# Side-chain replacements in a nanobody against a bacterial Rieske protein

The target is a bacterial Rieske domain-containing protein, and the sequence used here may be just one domain of it.

Target sequence: MAVFLKVAEIQSVLRGQGKKFNVGGKHIALFNIEGTYYAIDDTCTHKGGPLSEGKIEGSNVTCPWHGSIFDVRTGEVVRPPAPIGVSRYNVRVVGDDIEIEI

The binder is a nanobody, a single antibody domain whose framework supports three variable loops, CDR1, CDR2 and CDR3.

Starting nanobody: QVQLVESGGGMVQPGGSLRLSCAASGFTFSSYNMVWVRRAPGKGPEWVSPIDRSGDHTSYADSVEGRFTISRDNAKNTLYLQMNSLKPEDTALYYCARSGSSGPGGLKSYWGQGTQVTVSS

The two are predicted to dock like this:
Amino acid sequence: MAVFLKVAEIQSVLRGQGKKFNVGGKHIALFNIEGTYYAIDDTCTHKGGPLSEGKIEGSNVTCPWHGSIFDVRTGEVVRPPAPIGVSRYNVRVVGDDIEIEI
Amino acid sequence: QVQLVESGGGMVQPGGSLRLSCAASGFTFSSYNMVWVRRAPGKGPEWVSPIDRSGDHTSYADSVEGRFTISRDNAKNTLYLQMNSLKPEDTALYYCARSGSSGPGGLKSYWGQGTQVTVSS
Repeated sequence: MAVFLKVAEIQSVLRGQGKKFNVGGKHIALFNIEGTYYAIDDTCTHKGGPLSEGKIEGSNVTCPWHGSIFDVRTGEVVRPPAPIGVSRYNVRVVGDDIEIEI
Repeated sequence: QVQLVESGGGMVQPGGSLRLSCAASGFTFSSYNMVWVRRAPGKGPEWVSPIDRSGDHTSYADSVEGRFTISRDNAKNTLYLQMNSLKPEDTALYYCARSGSSGPGGLKSYWGQGTQVTVSS
């Protein structure tokens, strides 16, 4: 059964920033793109690089290990070497709380 | 109706070459990243080589780097894998795939039926 879990407060993930959270046993990268929050798996499908630590340009994040690019809104690969996209998770803001559906 | 049909497999001696093809239909081929995947006997899938939709960006598994070349012809809706300097460990069923995401809520991946490559003396 899917549920929303609190992962952070809105002030803890600034515009243009990504951060990793452990949510329900999953490592999830949460990104603030111009005030909208997006959540994807943190683990790059190429060799496991941490997407939350990647450079953000628009809605894209570049994995810091080998430069795979993902669209954080969808989890899809924009540019190899990653062979397949990552999971995307629904995000909502309730009051000051950021919640992710697992 | 997404269809992916691989061909060009066969038996070859170590050091030999094969060229695999994948004919795509039922979708706008030029709009999607594609990947070659292989499954060796008794093993799970291994990502061999992805290519972006334009063909400008490619990558290779460490085990095939320098020996395999992925390419695509968007006008013919065809994906290719040129395999040179083949080794017995390259023996596998090779699949053409339209990559999606790996979890719920993501885009569906589509796979072909595969073409067998066997490298043996």

Residues are numbered sequentially along each chain, without an antibody numbering scheme. All structures and changes in binding come from computation, and none from laboratory measurement.

The site is mostly loop, running from target Thr74 to Arg88, with Asp41 and Lys47 nearby. At its center, Val77, Pro80, Pro81, Pro83 and Ile84 form a largely nonpolar surface. In the starting design, binder Trp47, Pro50, Asp52 and Ser59 cover the prolines, while Asn33, Ser99 and Gly100 hydrogen-bond to the target backbone. Binder His57 meets target Arg79, and binder Asp62 forms a salt bridge with target Lys47.

Each round alters the template, meaning the best design so far, and is judged against it. Replacements are carried forward only when the variant becomes the new template.

Round 1. Ser101Trp and Gly103Tyr, both in CDR3, are together predicted to weaken binding. In the template, Ser101 only brushes target Gly85 and Val86, and Gly103 just reaches target Ser87. The variant cannot be placed reliably on the target, so its contacts are unknown. Two aromatic side chains may be too bulky for a loop lying this close to the target, although either one could be responsible.

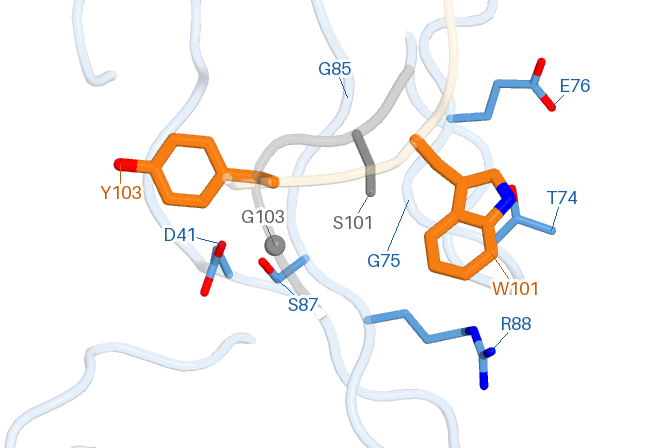
Ser101Trp and Gly103Tyr are shown with old side chains in gray, new ones in orange and target residues, including Glu76, Gly85 and Ser87, in blue. Each close-up shows one of several predicted models, with close polar atoms joined by dashes; the description keeps to bonds found in a majority of the models.

Round 2. With Gly100Glu and Leu107Glu in CDR3, the modelled interaction gets weaker. Binder Gly100 makes a backbone-to-backbone hydrogen bond with target Gly85, whereas Leu107 has no consistent partner in this template. No dependable model of the new complex emerges. Glycine allows close approaches and backbone angles that other residues resist, so replacing it may disturb that bond, and added negative charge may be unwelcome near target Glu76.

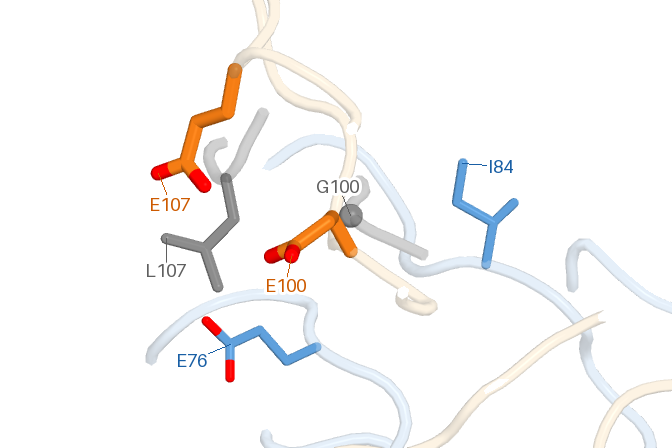
Gly100Glu and Leu107Glu are shown with target Glu76 and Ile84.

Round 3. Ser102Asp, a single replacement in CDR3, is predicted to be harmful. The serine skims the target from Ile84 to Ser87, and with aspartate the binding position becomes uncertain. A carboxylate is costly to pull away from water, and target Asp41 is close enough that repulsion is plausible. Even a residue with little direct contact can be sensitive to change.

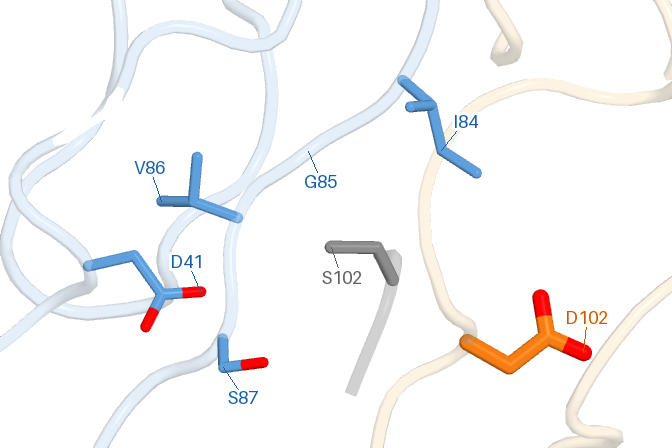
Ser102Asp is laid onto the template's pose beside target Asp41 and Ile84 to Ser87.

Round 4. Combining His57Asp in CDR2 with Ser101Gly in CDR3 is predicted to weaken binding. His57 both rests against target Arg79 and hydrogen-bonds to it, while Ser101 makes only glancing contact. Aspartate might seem a natural partner for arginine, but there is no trustworthy pose to support a salt bridge. The cost could come from losing the histidine ring, from making CDR3 more flexible, or from both.

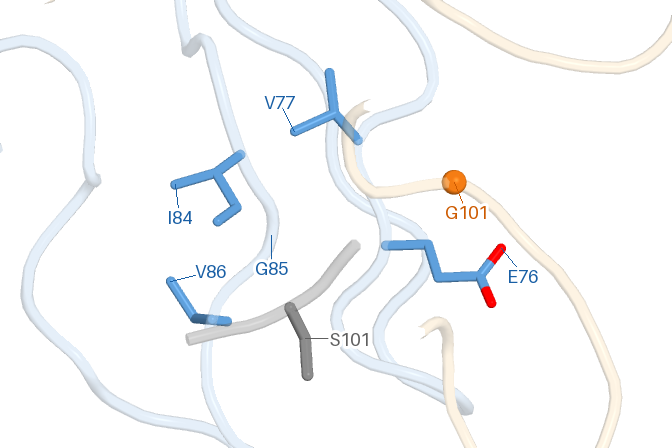
Ser101Gly is laid onto the template's pose near target Glu76, Val77 and Ile84 to Val86.

Round 5. Pro50Val and His57Asp change CDR2 in two places, and the modelled interaction gets weaker. Binder Pro50 nestles against target Pro80, Pro81 and Pro83, next to where His57 meets target Arg79. Both replacements therefore disturb the same short target segment, and the variant's placement is unresolved. His57Asp is shared with round 4, which makes it a suspect, but neither round isolates it.

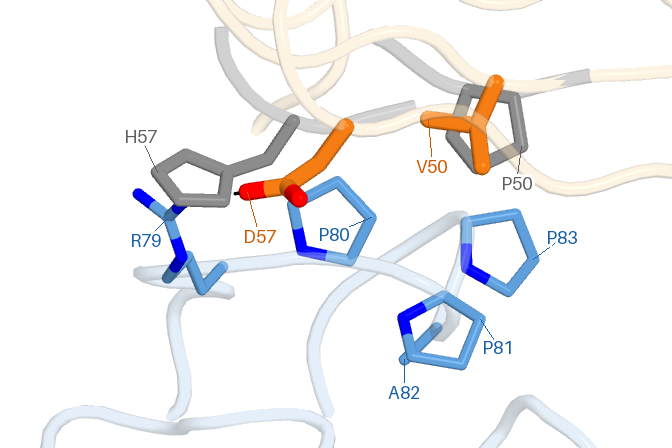
Pro50Val and His57Asp are shown against target Arg79 to Pro83.

Round 6. In CDR1, Val35Glu is predicted to be harmful. The valine lies at the very edge of contact with target Pro83, and the variant gives no reliable structure to inspect. A likely explanation is that glutamate brings a charge toward nonpolar target Pro83 and Ile84, whose side chains cannot compensate for the water it would lose.

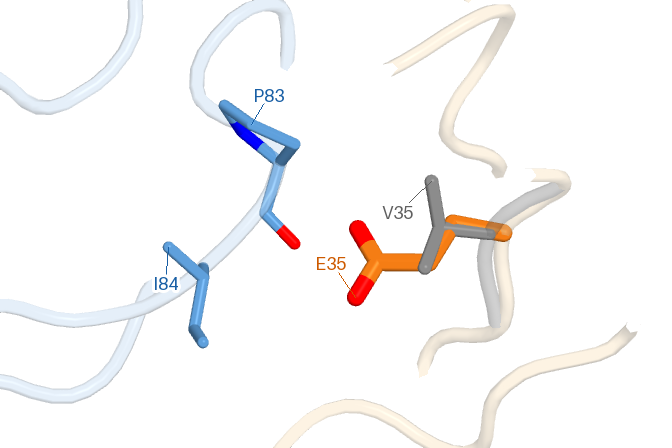
Val35Glu is laid onto the template's pose next to target Pro83 and Ile84.

Round 7. The modelled interaction gets weaker with His57Val in CDR2 and Gly100Ala in CDR3. Valine cannot reproduce the histidine side chain's hydrogen bonding to target Arg79, and alanine adds a methyl group where the binder backbone pairs with target Gly85. Either could matter, but the new complex is too uncertain to tell them apart.

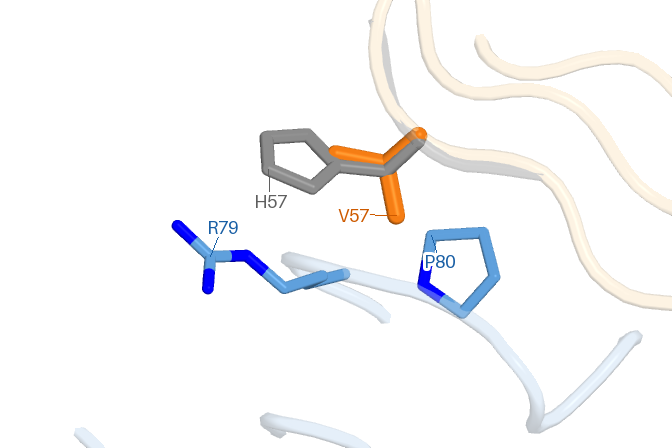
His57Val is laid onto the template's pose beside target Arg79 and Pro80.

Round 8. Asn33Leu in CDR1 is predicted to strengthen binding. Asparagine hydrogen-bonds to the backbone of target Val77, whereas leucine gives up that bond and lies against target Val77 and Pro80. Binder Val35 also settles onto target Pro83. An interface hydrogen bond often gains little because it replaces bonds to water, so covering this nonpolar patch is probably worth more. This variant becomes the template.

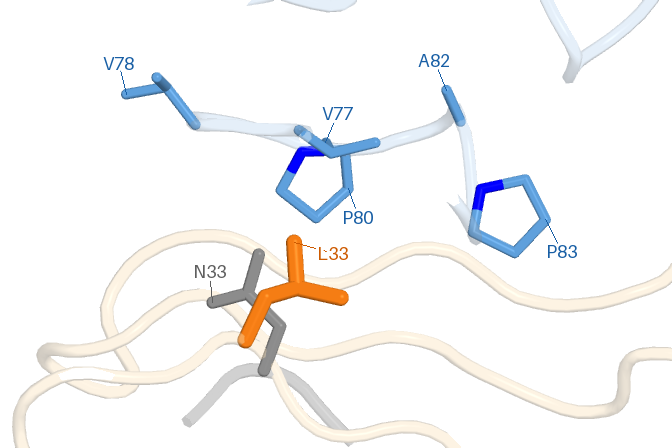
Asn33Leu is shown with target Val77, Val78, Pro80, Ala82 and Pro83.

Round 9. Ile51Val in CDR2 and Ser101Thr in CDR3 are together predicted to be helpful. Position 51 only grazes target Pro80 before and after. At 101, the serine's faint contacts give way to firm packing of threonine against target Gly75, Glu76 and Gly85. Binder Ser102 gains a backbone hydrogen bond to target Ser87, although Val35 eases away from target Pro83. Threonine's extra methyl group may fill a small gap and steady the loop, but a contribution from Val51 cannot be excluded. Both replacements join Leu33 in the template.

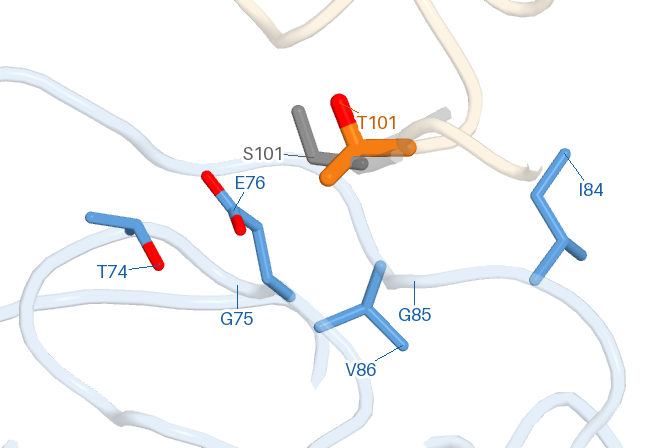
Ser101Thr is shown with target Thr74 to Glu76 and Ile84 to Val86.

Round 10. Leu33Arg in CDR1 with Arg53Tyr in CDR2 is predicted to weaken binding greatly. Leu33 covers target Val77 and Pro80, while Arg53 hardly reaches target Glu76 and Val77. The variant has no credible docked arrangement. Placing a long, charged side chain on the nonpolar patch is the more obvious liability, though the tyrosine may add to it.

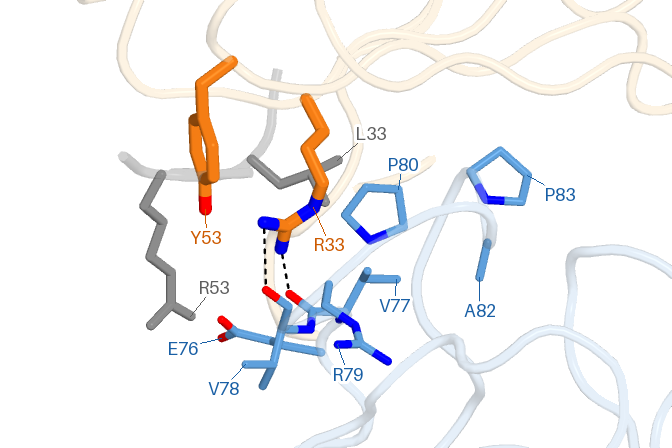
Leu33Arg and Arg53Tyr are shown with target Glu76 to Pro80, Ala82 and Pro83.

Round 11. With Ser99Leu in CDR3, the modelled interaction gets much weaker. The serine hydrogen-bonds to the backbone of target Pro83, and leucine instead leans on target Ile84. Binder Thr101 trades contact with target Glu76 for Val86, and the salt bridge from binder Asp62 to target Lys47 disappears. These wider changes suggest that the larger side chain shifts the whole nanobody. Exchanging a hydrogen bond for nonpolar contact, favored at position 33, evidently depends on the local fit.

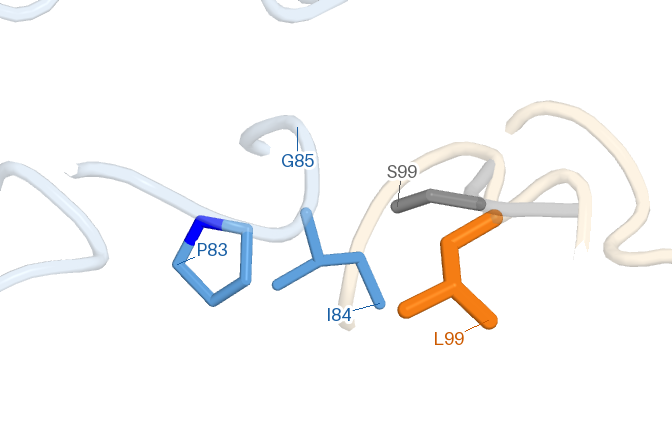
Ser99Leu is shown beside target Pro83, Ile84 and Gly85.

Round 12. Val35Thr in CDR1 and Leu107Trp in CDR3 are predicted to be very harmful as a pair. Threonine turns a marginal contact with target Pro83 into a hydrogen bond to its backbone, but binder Ser99 loses its own bond there. Leu107, which in this template rests on target Glu76, becomes a tryptophan that contacts target Ile84 instead. The hydroxyls may compete for the same carbonyl, or the large ring may displace CDR3. As in round 11, a large predicted loss accompanies loss of the Ser99 bond.

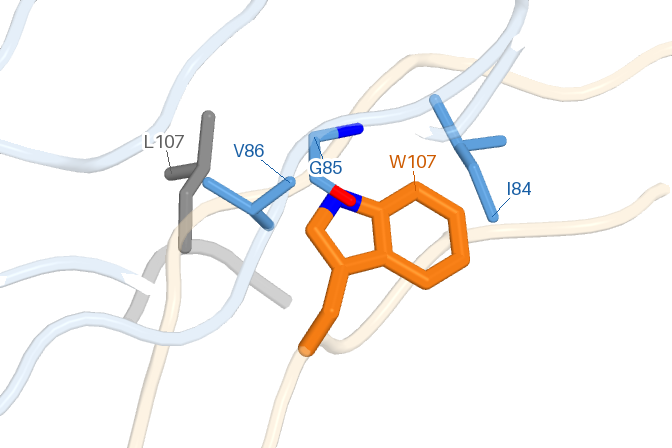
Leu107Trp is shown with target Ile84, Gly85 and Val86, with the old binder laid onto the new pose.

Round 13. Leu33Phe in CDR1 is predicted to weaken binding. Phenylalanine keeps the contacts with target Val77 and Pro80 and extends to Val78, Arg79 and Pro83, so the contacts alone do not explain the result. Perhaps the rigid, flat ring fits less comfortably than the smaller, branched leucine. Touching more of the target does not guarantee a better fit.

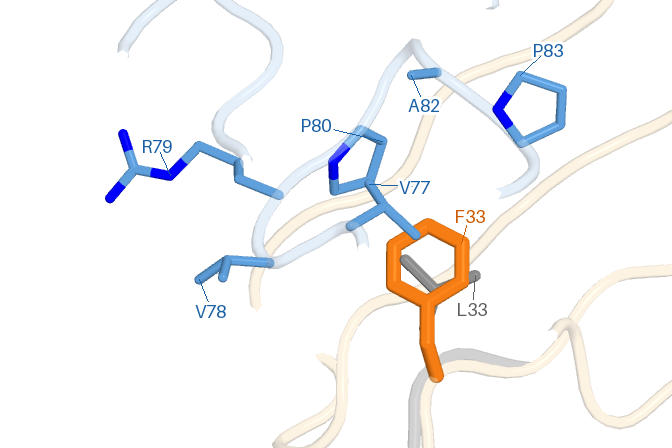
Leu33Phe is shown with target Val77 to Pro80, Ala82 and Pro83.

Round 14. Pro50Val, now alone in CDR2, is predicted to be harmful. Valine retains contact with target Pro80 and Pro83 but loses Pro81. Binder Asp52 picks up contact with target Pro80, which does not make up the difference. Proline's compact ring probably matches this cluster of target prolines better, and it may also help hold the binder backbone in shape.

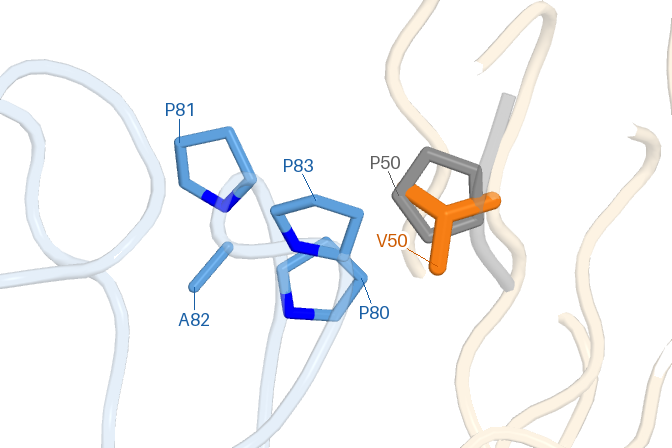
Pro50Val is shown against target Pro80 to Pro83.

Round 15. When Pro50Val is paired with His57Tyr in CDR2, the modelled interaction gets weaker. Valine again loses target Pro81, and binder Asp52 again meets target Pro80. His57, which in this template simply lies against target Arg79, becomes a tyrosine that also reaches Pro80. Since Pro50Val is unfavorable alone, tyrosine need not be harmful itself, but its broader contact does not rescue the pair.

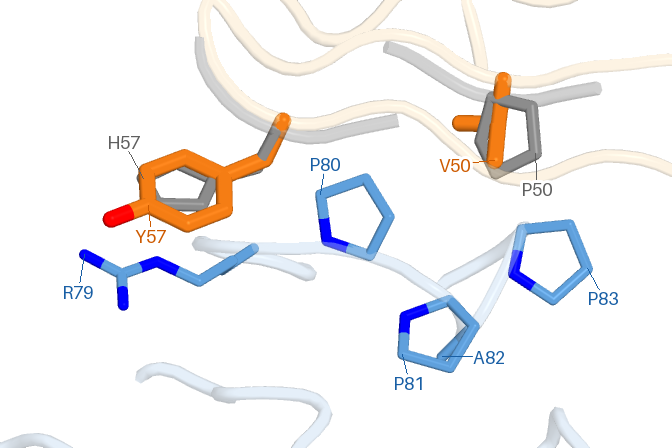
Pro50Val and His57Tyr are shown against target Arg79 to Pro83.

Round 16. Leu33His in CDR1 is predicted to weaken binding sharply. Histidine touches target Val77 and Pro80 as leucine does, adds Val78, and hydrogen-bonds to the backbones of both valines. These apparent gains do not account for the outcome. Burying a polar ring may cost more than its bonds repay, a reading consistent with leucine also outranking polar asparagine and aromatic phenylalanine.

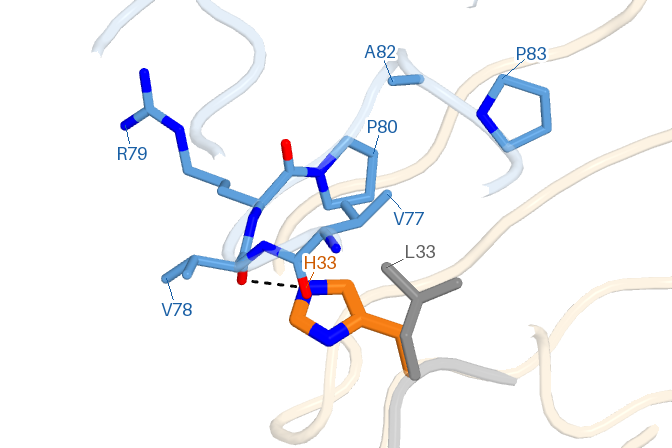
Leu33His is shown with target Val77 to Pro80, Ala82 and Pro83.

The best design overall is the template from round 9, carrying Asn33Leu, Ile51Val and Ser101Thr. Its predicted binding is far better than that of the starting nanobody, and its interface is modelled with moderate confidence.

Final nanobody: QVQLVESGGGMVQPGGSLRLSCAASGFTFSSYLMVWVRRAPGKGPEWVSPVDRSGDHTSYADSVEGRFTISRDNAKNTLYLQMNSLKPEDTALYYCARSGTSGPGGLKSYWGQGTQVTVSS

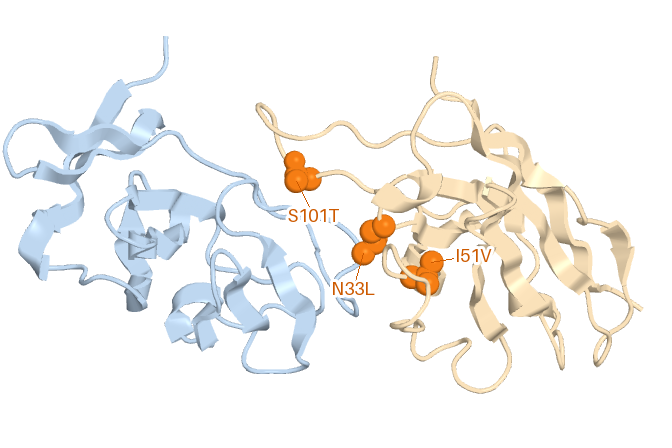
The whole final complex is shown with the target in pale blue, the binder in pale orange and the side chains that differ from the start as orange spheres.

Against this target, the predictions favor a closely fitted nonpolar center. Binder position 33 does best with a medium-sized aliphatic side chain, leucine, over target Val77 and Pro80, and position 50 prefers proline to valine against target Pro80, Pro81 and Pro83. Binder Trp47 and Ser59 complete this surface and Asp62 pairs with target Lys47, although these three are never varied. Histidine at 57 is a reasonable partner for target Arg79, with alternatives tested only in combination.

In CDR3, the predictions favor small residues that follow the target backbone: Ser99 bonding to target Pro83, Gly100 to Gly85, and Ser102 to Gly85 and Ser87. Threonine at 101, introduced alongside Val51, fits against target Gly75, Glu76 and Gly85, and binder Leu107 also rests on Glu76. The predictions argue against polar or aromatic side chains at 33, acidic ones at 35 and 102, and changes that sacrifice the Ser99 hydrogen bond. Less directly, the paired replacements also discourage large aromatic residues in CDR3 and giving up the glycine at 100.